Client: The target is a PqqD family protein from the Terrabacteria group, possibly just one domain of it, and the binder is a nanobody.

Target sequence: MVSMRVSLPADVLVRRLKTESVLLSLRSEQYFGLDAVGTRMWEVLTTSESVEAACTLLLGEYDVEAAVLRQDALNLIAELVRHGLLETSDE

Starting binder: QVQLVESGGGLVQAGGSLRLSCAASGSGFSSKIAGWYRQAPGKQRELVAAINPYGSINYADSVKGRFTLSRDNAKNTVYLQMNSLKPEDTAVYYCNVHRFIEYWGQGTQVTVSS

This is the structural model for those sequences.
């Protein structure tokens, strides 16, 4: 977990709609919406060196306990990976 | 996966009442924001009412005092009680449930005749 990274798969398209976003899997041809918080979490997760780095940044943006944020991030990652909308790798 | 099943729409005369229900399958309903949007022909979809996990409710100005939103976490269901209905309330009503990922119902038609 500490050194885990996430990345956007090449076959996923993202469209930003103001504060929300829509993800399209080209492989499954399914659409998935993210609300405002989900969009921000996704952005930070996919642009950070690791999930831990992403969570550190997000803790500065949201008034939430660290354990709660980490569990939310892990749950979101797991759900998006299950739909083919994120990939994970270890370091 | 979350699936949303709406019911309770229909035809009603102005001044009448309807109660919409939306039953959610899957886990985590109690931790999500749940509510209703509506879309009339030729108009953009608009928020009607939403309730957060802590019970705080946000209503559109056009429905305040006439509509009441509630949730039953034991039944994974959100309800919209619509009273004093007006022809301008005519629309397709969509259930919406979200926390990070958004889920939508297929919609239920509400038609208010004058």
């Amino acid at each position: 977990m500490v050194s885990m990274r996430v990345s956007l798969p090449a076959d996923v398209l993202v469209r930003r709609l103001k504060t929300e976003s829509v993800l399209l899997s080209l492989r499954s041809e399914q659409y998935f919406g993210l609300d405002a918080v989900g969009t921000r979490m996704w952005e930070v997760l996919t642009t950070s060196e690791s999930v831990e780095a992403a969570c550190t940044l997000l803790l500065g943006e949201y008034d939430v306990e660290a354990a709660v944020l980490r569990q939310d991030a892990l749950n979101l990652i797991a759900e998006l990976v299950r739909h083919g909308l994120l990939e994970t790798s270890d370091e | 996966q979350v699936q949303l099943v709406e019911s309770g729409g229909g035809l009603v005369q102005a001044g009448g009442s309807l109660r919409l229900s939306c039953a959610a399958s899957g886990s985590g309903f109690s931790s999500k924001i749940a509510g209703w949007y509506r879309q009339a022909p030729g108009k953009q979809r608009e928020l009607v009412a939403a309730i957060n996990p802590y019970g705080s409710i946000n209503y559109a100005d056009s429905v305040k005092g006439r509509f009441t939103l509630s949730r039953d976490n034991a039944k994974n269901t959100v309800y919209l009680q619509m009273n004093s209905l007006k022809p301008e309330d005519t629309a397709v009503y969509y259930c919406n449930v979200h926390r990070f990922i958004e889920y939508w119902g297929q919609g239920t038609q509400v038609t208010v005749s004058s």

Where do they meet?

Consultant: The binder's CDR3 loop lies along the target's strand at Phe32 to Leu34, passes Asp35, and reaches helices carrying Val37, Asp72, Leu76 and Glu79. Numbering is sequential along each chain, with no antibody scheme. All structures and binding effects here are predictions, not measurements. The baseline is the best design so far, and every edit is to the binder.

Client: Binder Ile101 rests against target Leu76, Glu79 and Leu80, while Glu102 sits near Glu20 and hydrogen-bonds to Gly33, backbone to backbone. Does I101H+E102F attach better?

Consultant: No, it is predicted to attach far less well, with no reliable pose. Polar histidine may suit the leucines poorly, or phenylalanine may crowd the strand.

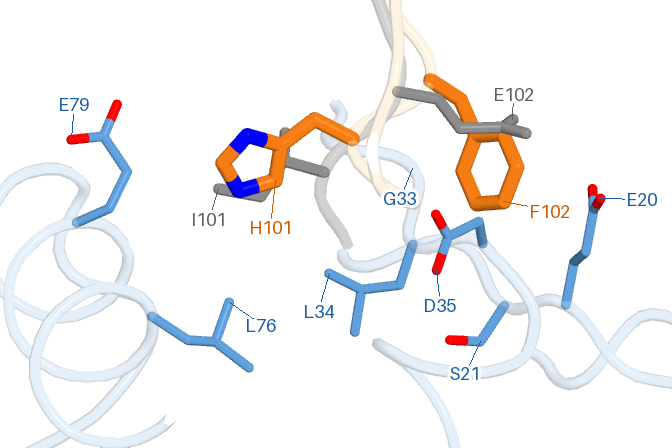
I101H+E102F overlaid on the baseline pose near target Glu20, Gly33 and Leu76, with old side chains gray, new ones orange and target residues blue. Here and below, any dashes link polar atoms that lie close in one sampled model; the text follows the consensus of the predictions, so the two can differ.

Client: Binder Ile33 has no steady contact, but Phe100 covers target Val37, Gly38, Met41, Asp72 and Leu76, and its backbone bonds to Asp35. Does I33T+F100G+E102Y reduce the hold?

Consultant: Yes, the predicted hold is greatly reduced, and placement is uncertain. Glycine removes a large nonpolar anchor, a plausible cause, though the other edits may contribute.

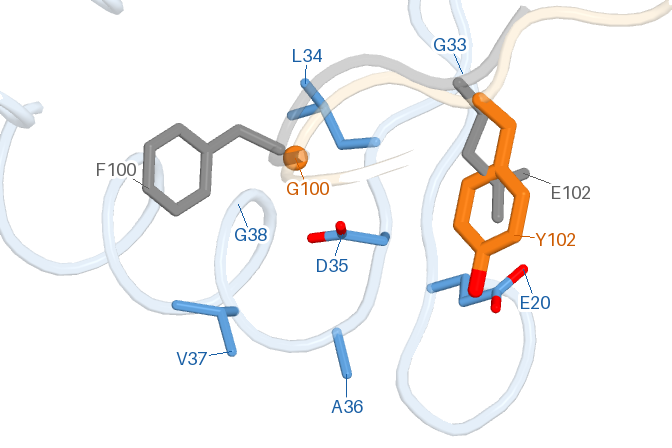
F100G and E102Y overlaid on the baseline pose near target Glu20, Asp35 and Val37.

Client: Assess whether S56N+F100L damages binding. It changes that same anchor and Ser56, a CDR2 residue off the interface.

Consultant: It doesn't; predicted binding improves, making this the baseline. Leu100 keeps the Asp35 bonds and the packing, apart from Met41 in this model, while Asn56 makes no steady contact. Leucine may fit more comfortably, but neither edit is isolated.

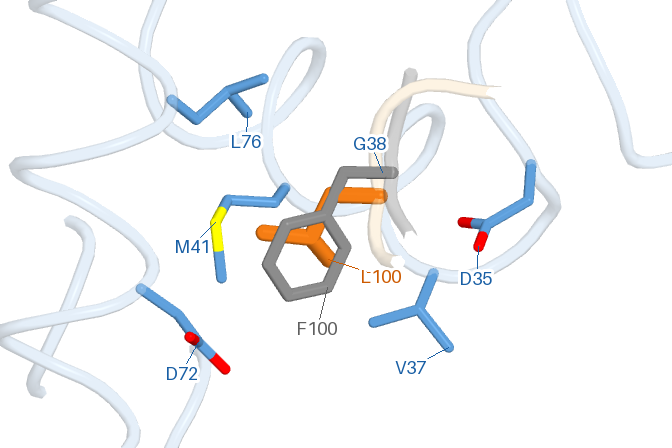
F100L beside target Asp35, Val37, Met41 and Leu76.

Client: Binder His98 hydrogen-bonds to target Asp35, and Ile101 touches Leu76 and Glu79. Is attachment better after H98V+I101N?

Consultant: No, computed attachment is much worse, and no pose is convincing. Valine's side chain cannot hydrogen-bond, and asparagine puts a polar group against leucine; either could hurt.

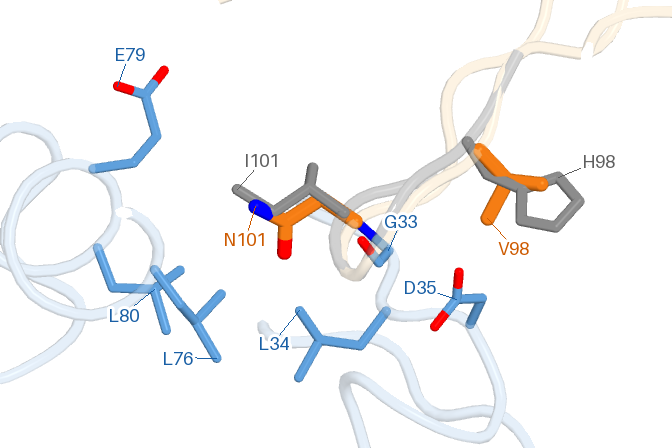
H98V+I101N overlaid on the baseline pose near target Asp35, Leu76 and Glu79.

Client: Binder Tyr54 lacks steady contacts, and Arg99 forms a salt bridge with target Asp72. Does Y54G+R99F loosen the hold?

Consultant: Yes, the modelled hold weakens sharply, with no dependable pose. Losing the salt bridge may matter in this background, though glycine could also unsettle CDR2.

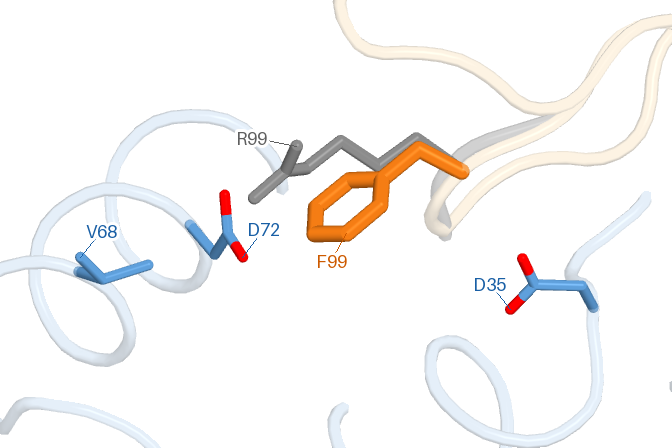
R99F overlaid on the baseline pose near target Asp35, Val68 and Asp72.

Client: Binder Glu102 bonds to the Gly33 backbone, its charge close to target Glu20. Does E102I damage binding?

Consultant: It doesn't; predicted binding improves, and this becomes the baseline. Ile102 keeps the backbone bond and nestles against Glu20, Gly33, Leu34 and Asp35. It probably helps by removing repulsion between two acids and supplying a branched, nonpolar side chain that favors strands.

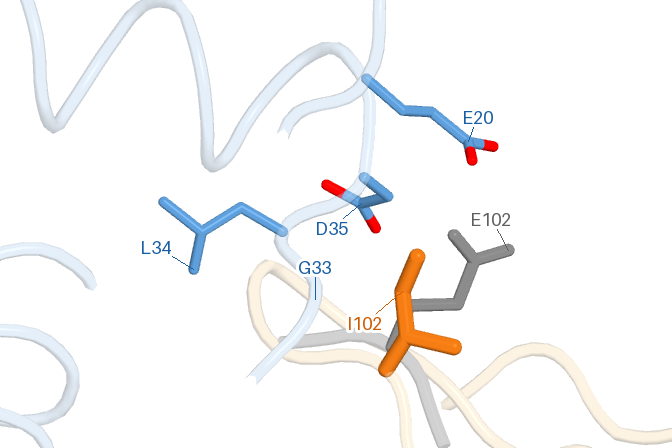
E102I beside target Glu20, Gly33, Leu34 and Asp35.

Client: Binder Ser31, in CDR1, has no lasting target contact. Does S31R attach better?

Consultant: No, about as before in the prediction. Arg31 finds no steady partner either, so the baseline stays.

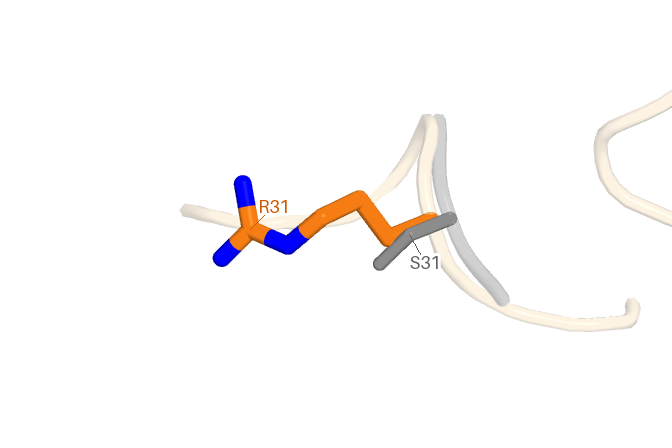
S31R, with no target residue close enough to draw.

Client: Does I33T+Y54G+R99F reduce the hold? Of the old residues, only Arg99 engages the target, at Asp72.

Consultant: No, the predicted hold is essentially unaffected, and the baseline stands. Phe99 leans on Asp72, while Thr33 and Gly54 stay off the interface. Two of these edits fared badly together earlier; perhaps Ile102 now makes the salt bridge dispensable, or Thr33 compensates.

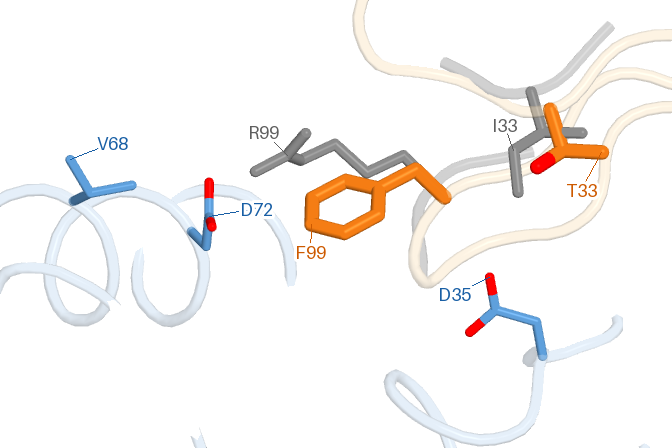
I33T and R99F, with target Asp35, Val68 and Asp72.

Client: Assess whether S31R+Y54G harms binding. Neither old residue steadily touches the target.

Consultant: It doesn't; computed binding is stable, and the baseline is unchanged. Neither new residue settles on the target, and a fresh contact between binder Ile101 and target Phe32 brings no evident gain.

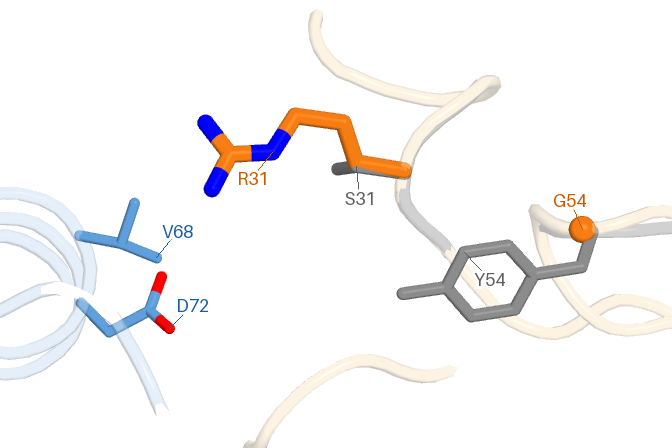
S31R+Y54G, with target Val68 and Asp72.

Client: Binder Ile101 meets target Leu76 and Glu79, and Ile102 lines the strand. Does I101F+I102F attach better?

Consultant: No, it is expected to attach far less well, and its pose is unreliable. Both positions stay hydrophobic, so size or shape is the likely trouble at one or both.

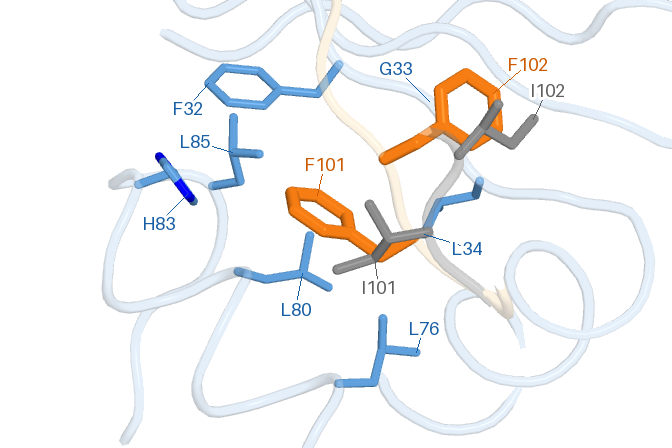
I101F+I102F near target Phe32, Leu34, Leu76 and Leu80.

Client: Binder Ser31 is still unengaged, and Arg99 pairs with target Asp72. Does S31R+R99F weaken the hold?

Consultant: No, the predicted hold becomes firmer, giving a new baseline. Arg31 takes over the Asp72 salt bridge, Phe99 packs against that same residue, and Ile101 adds Phe32. S31R alone was neutral, as was R99F with other partners, so the edits appear to cooperate: removing Arg99 may free Asp72 for Arg31.

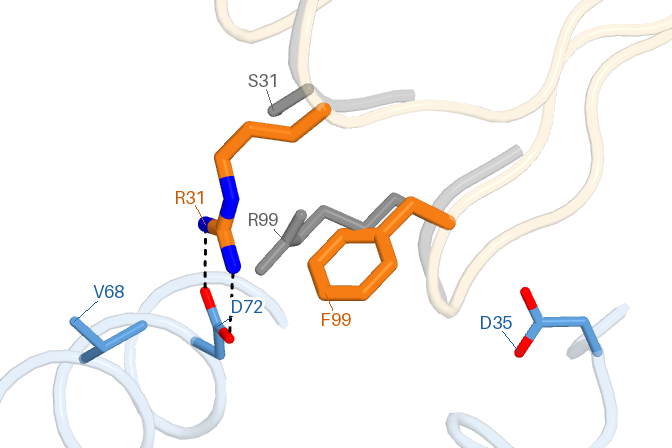
S31R+R99F beside target Asp35, Val68 and Asp72.

Client: Binder Leu100 sits against the target helices, here including Met41, and Ile102 against the strand. Does L100G+I102Y damage binding?

Consultant: It does; predicted binding suffers badly, with no trustworthy pose. Glycine presumably leaves a gap and a floppier loop, while tyrosine may be too bulky.

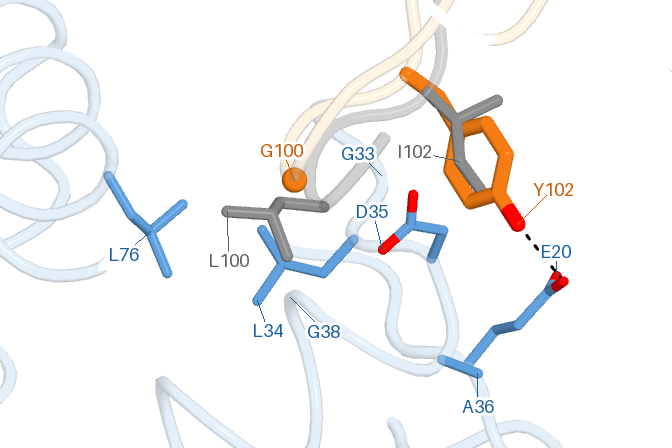
L100G+I102Y near target Glu20, Asp35, Gly38 and Leu76.

Client: Binder Arg31 pairs with target Asp72, and Ile102 touches Glu20 and Asp35. Is attachment better with R31K+I102D?

Consultant: No, modelled attachment is far poorer, and placement is unresolved. Lysine keeps the positive charge, so I suspect aspartate, which returns an acid to acidic surroundings, but the effects aren't separated.

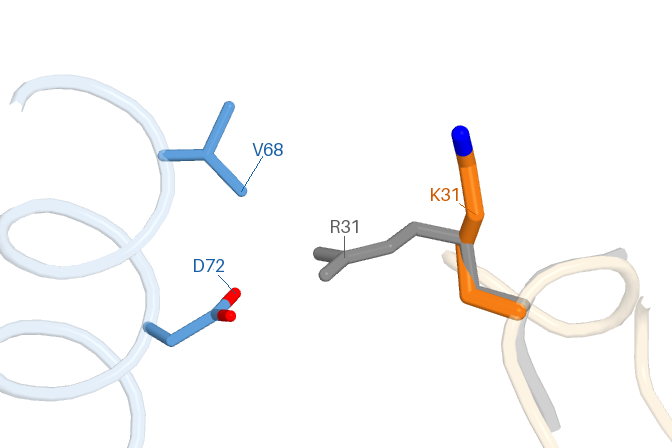
R31K overlaid on the baseline pose near target Val68 and Asp72.

Client: Binder Phe99 rests on target Asp72, Leu100 on the helices and Ile102 on the strand. Does F99R+L100G+I102Y reduce the hold?

Consultant: Yes, the predicted hold falls steeply, again without a credible pose. Restoring Arg99 doesn't rescue the other two edits, suggesting that charge cannot replace their lost fit.

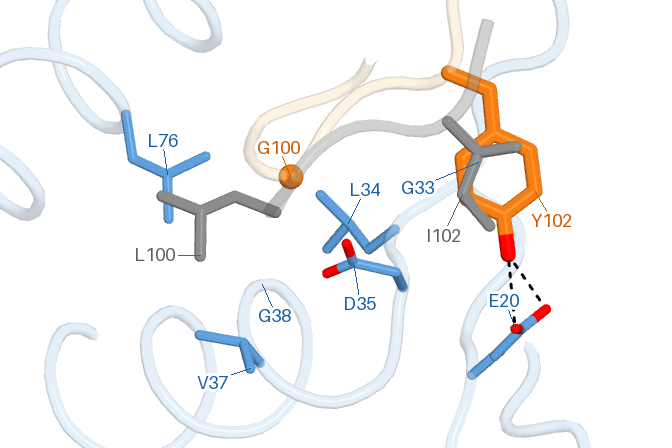
L100G and I102Y near target Glu20, Asp35, Val37 and Leu76.

Client: Binder Ile101 contacts target Phe32, Leu76 and Glu79. Assess whether I101V damages binding.

Consultant: It does; computed binding suffers greatly. Val101 only grazes Gly33, Leu34, Leu76 and Glu79, and a new hydrogen bond from binder Tyr103 to Glu79 doesn't compensate. Valine is just one carbon smaller, so isoleucine's reach seems important.

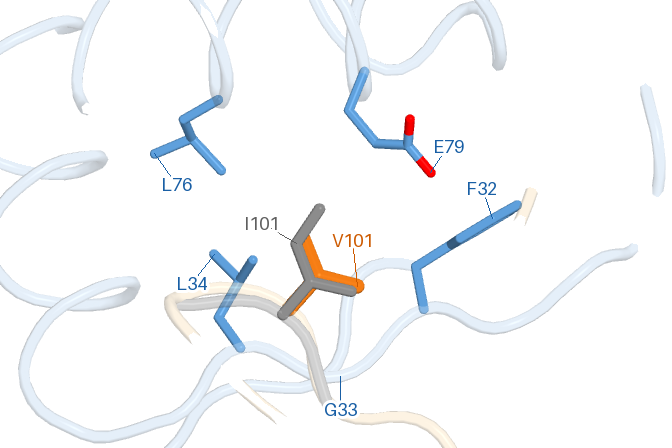
I101V beside target Phe32, Leu76 and Glu79.

Client: Binder His98 and Leu100 both hydrogen-bond to target Asp35, and Leu100 also packs against the helices. Does H98P+L100V attach better?

Consultant: No, it is predicted to attach much less well, in a different pose. Pro98 hardly meets Asp35, and Val100 moves to Phe32 and Leu34. Proline cannot donate a hydrogen bond and valine is shorter, so either could dislodge the loop.

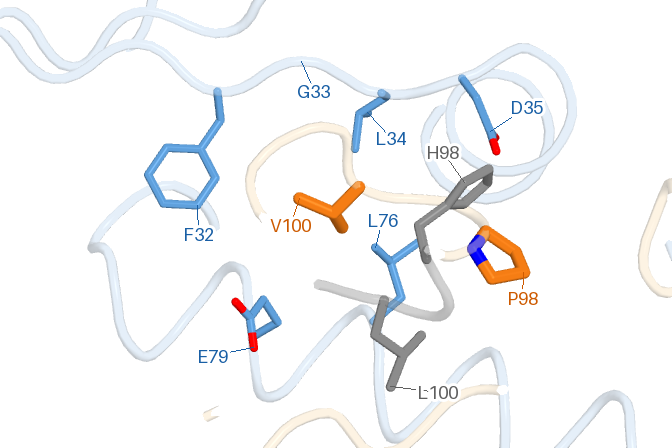
H98P+L100V, with the old binder overlaid on the new pose near target Phe32, Leu34 and Asp35.

Client: Binder Ile102 follows the target strand, while Tyr103 just brushes Glu79. Does I102F+Y103L lessen the hold?

Consultant: Yes, the expected hold is greatly reduced, and no pose is clear. Tyr103 offered little contact, which points toward the ring at 102, although that edit is never made alone.

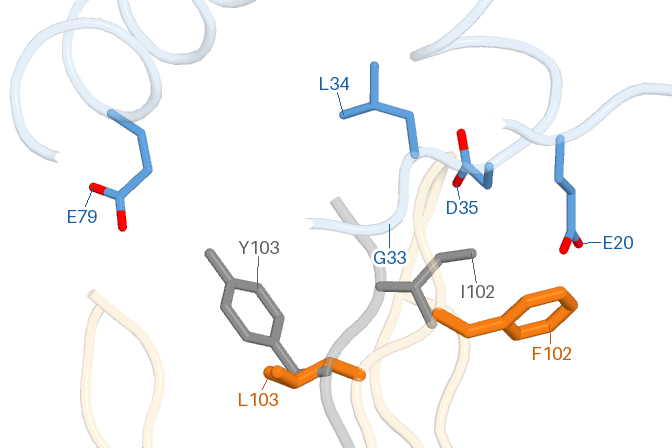
I102F+Y103L overlaid on the baseline pose near target Glu20, Gly33 and Glu79.

Client: Binder Ile33, Asn52 and Tyr54 all lack steady target contacts. Does I33T+N52D+Y54G damage binding?

Consultant: It doesn't; predicted binding improves, and all three are carried forward. None of the new residues steadily touches the target, so contacts don't explain the gain or identify its source.

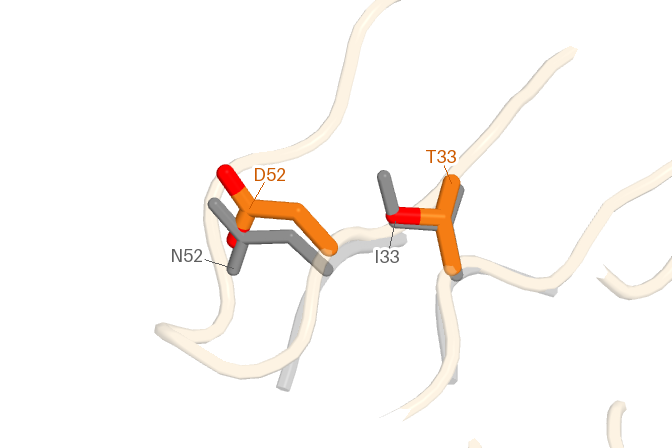
I33T and N52D, with no target residue close enough to draw.

Client: Which design is best overall?

Consultant: That last one, S31R+I33T+N52D+Y54G+S56N+R99F+F100L+E102I relative to the start. Its predicted binding is far better than the starting binder's, with a confidently modelled interface.

Final binder: QVQLVESGGGLVQAGGSLRLSCAASGSGFSRKTAGWYRQAPGKQRELVAAIDPGGNINYADSVKGRFTLSRDNAKNTVYLQMNSLKPEDTAVYYCNVHFLIIYWGQGTQVTVSS

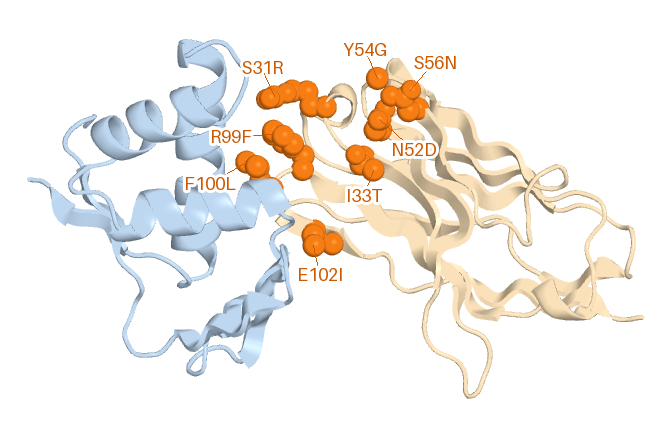
The final complex, with the target pale blue, the binder pale orange and side chains that differ from the start as orange spheres.

Client: What does this target want from a binder?

Consultant: The predictions favor a CDR3 secured by backbone hydrogen bonds, from binder position 100 to target Asp35 and from 102 to Gly33, with three well-fitted aliphatic side chains. These are leucine at 100 against Val37, Gly38 and Leu76, isoleucine at 101 against Phe32, Leu76 and Glu79, and isoleucine at 102 along the strand beside Glu20. Around them, the models favor His98 hydrogen-bonding to Asp35, and Arg31 pairing with Asp72 while Phe99 packs against it.

They disfavor shortening 101 to valine and leaving an acid at 102. Variants with glycine or valine at 100, polar or aromatic residues at 101, rings at 102, or valine or proline at 98 also fare poorly in the predictions, but those edits always come with others, so each warning is less certain.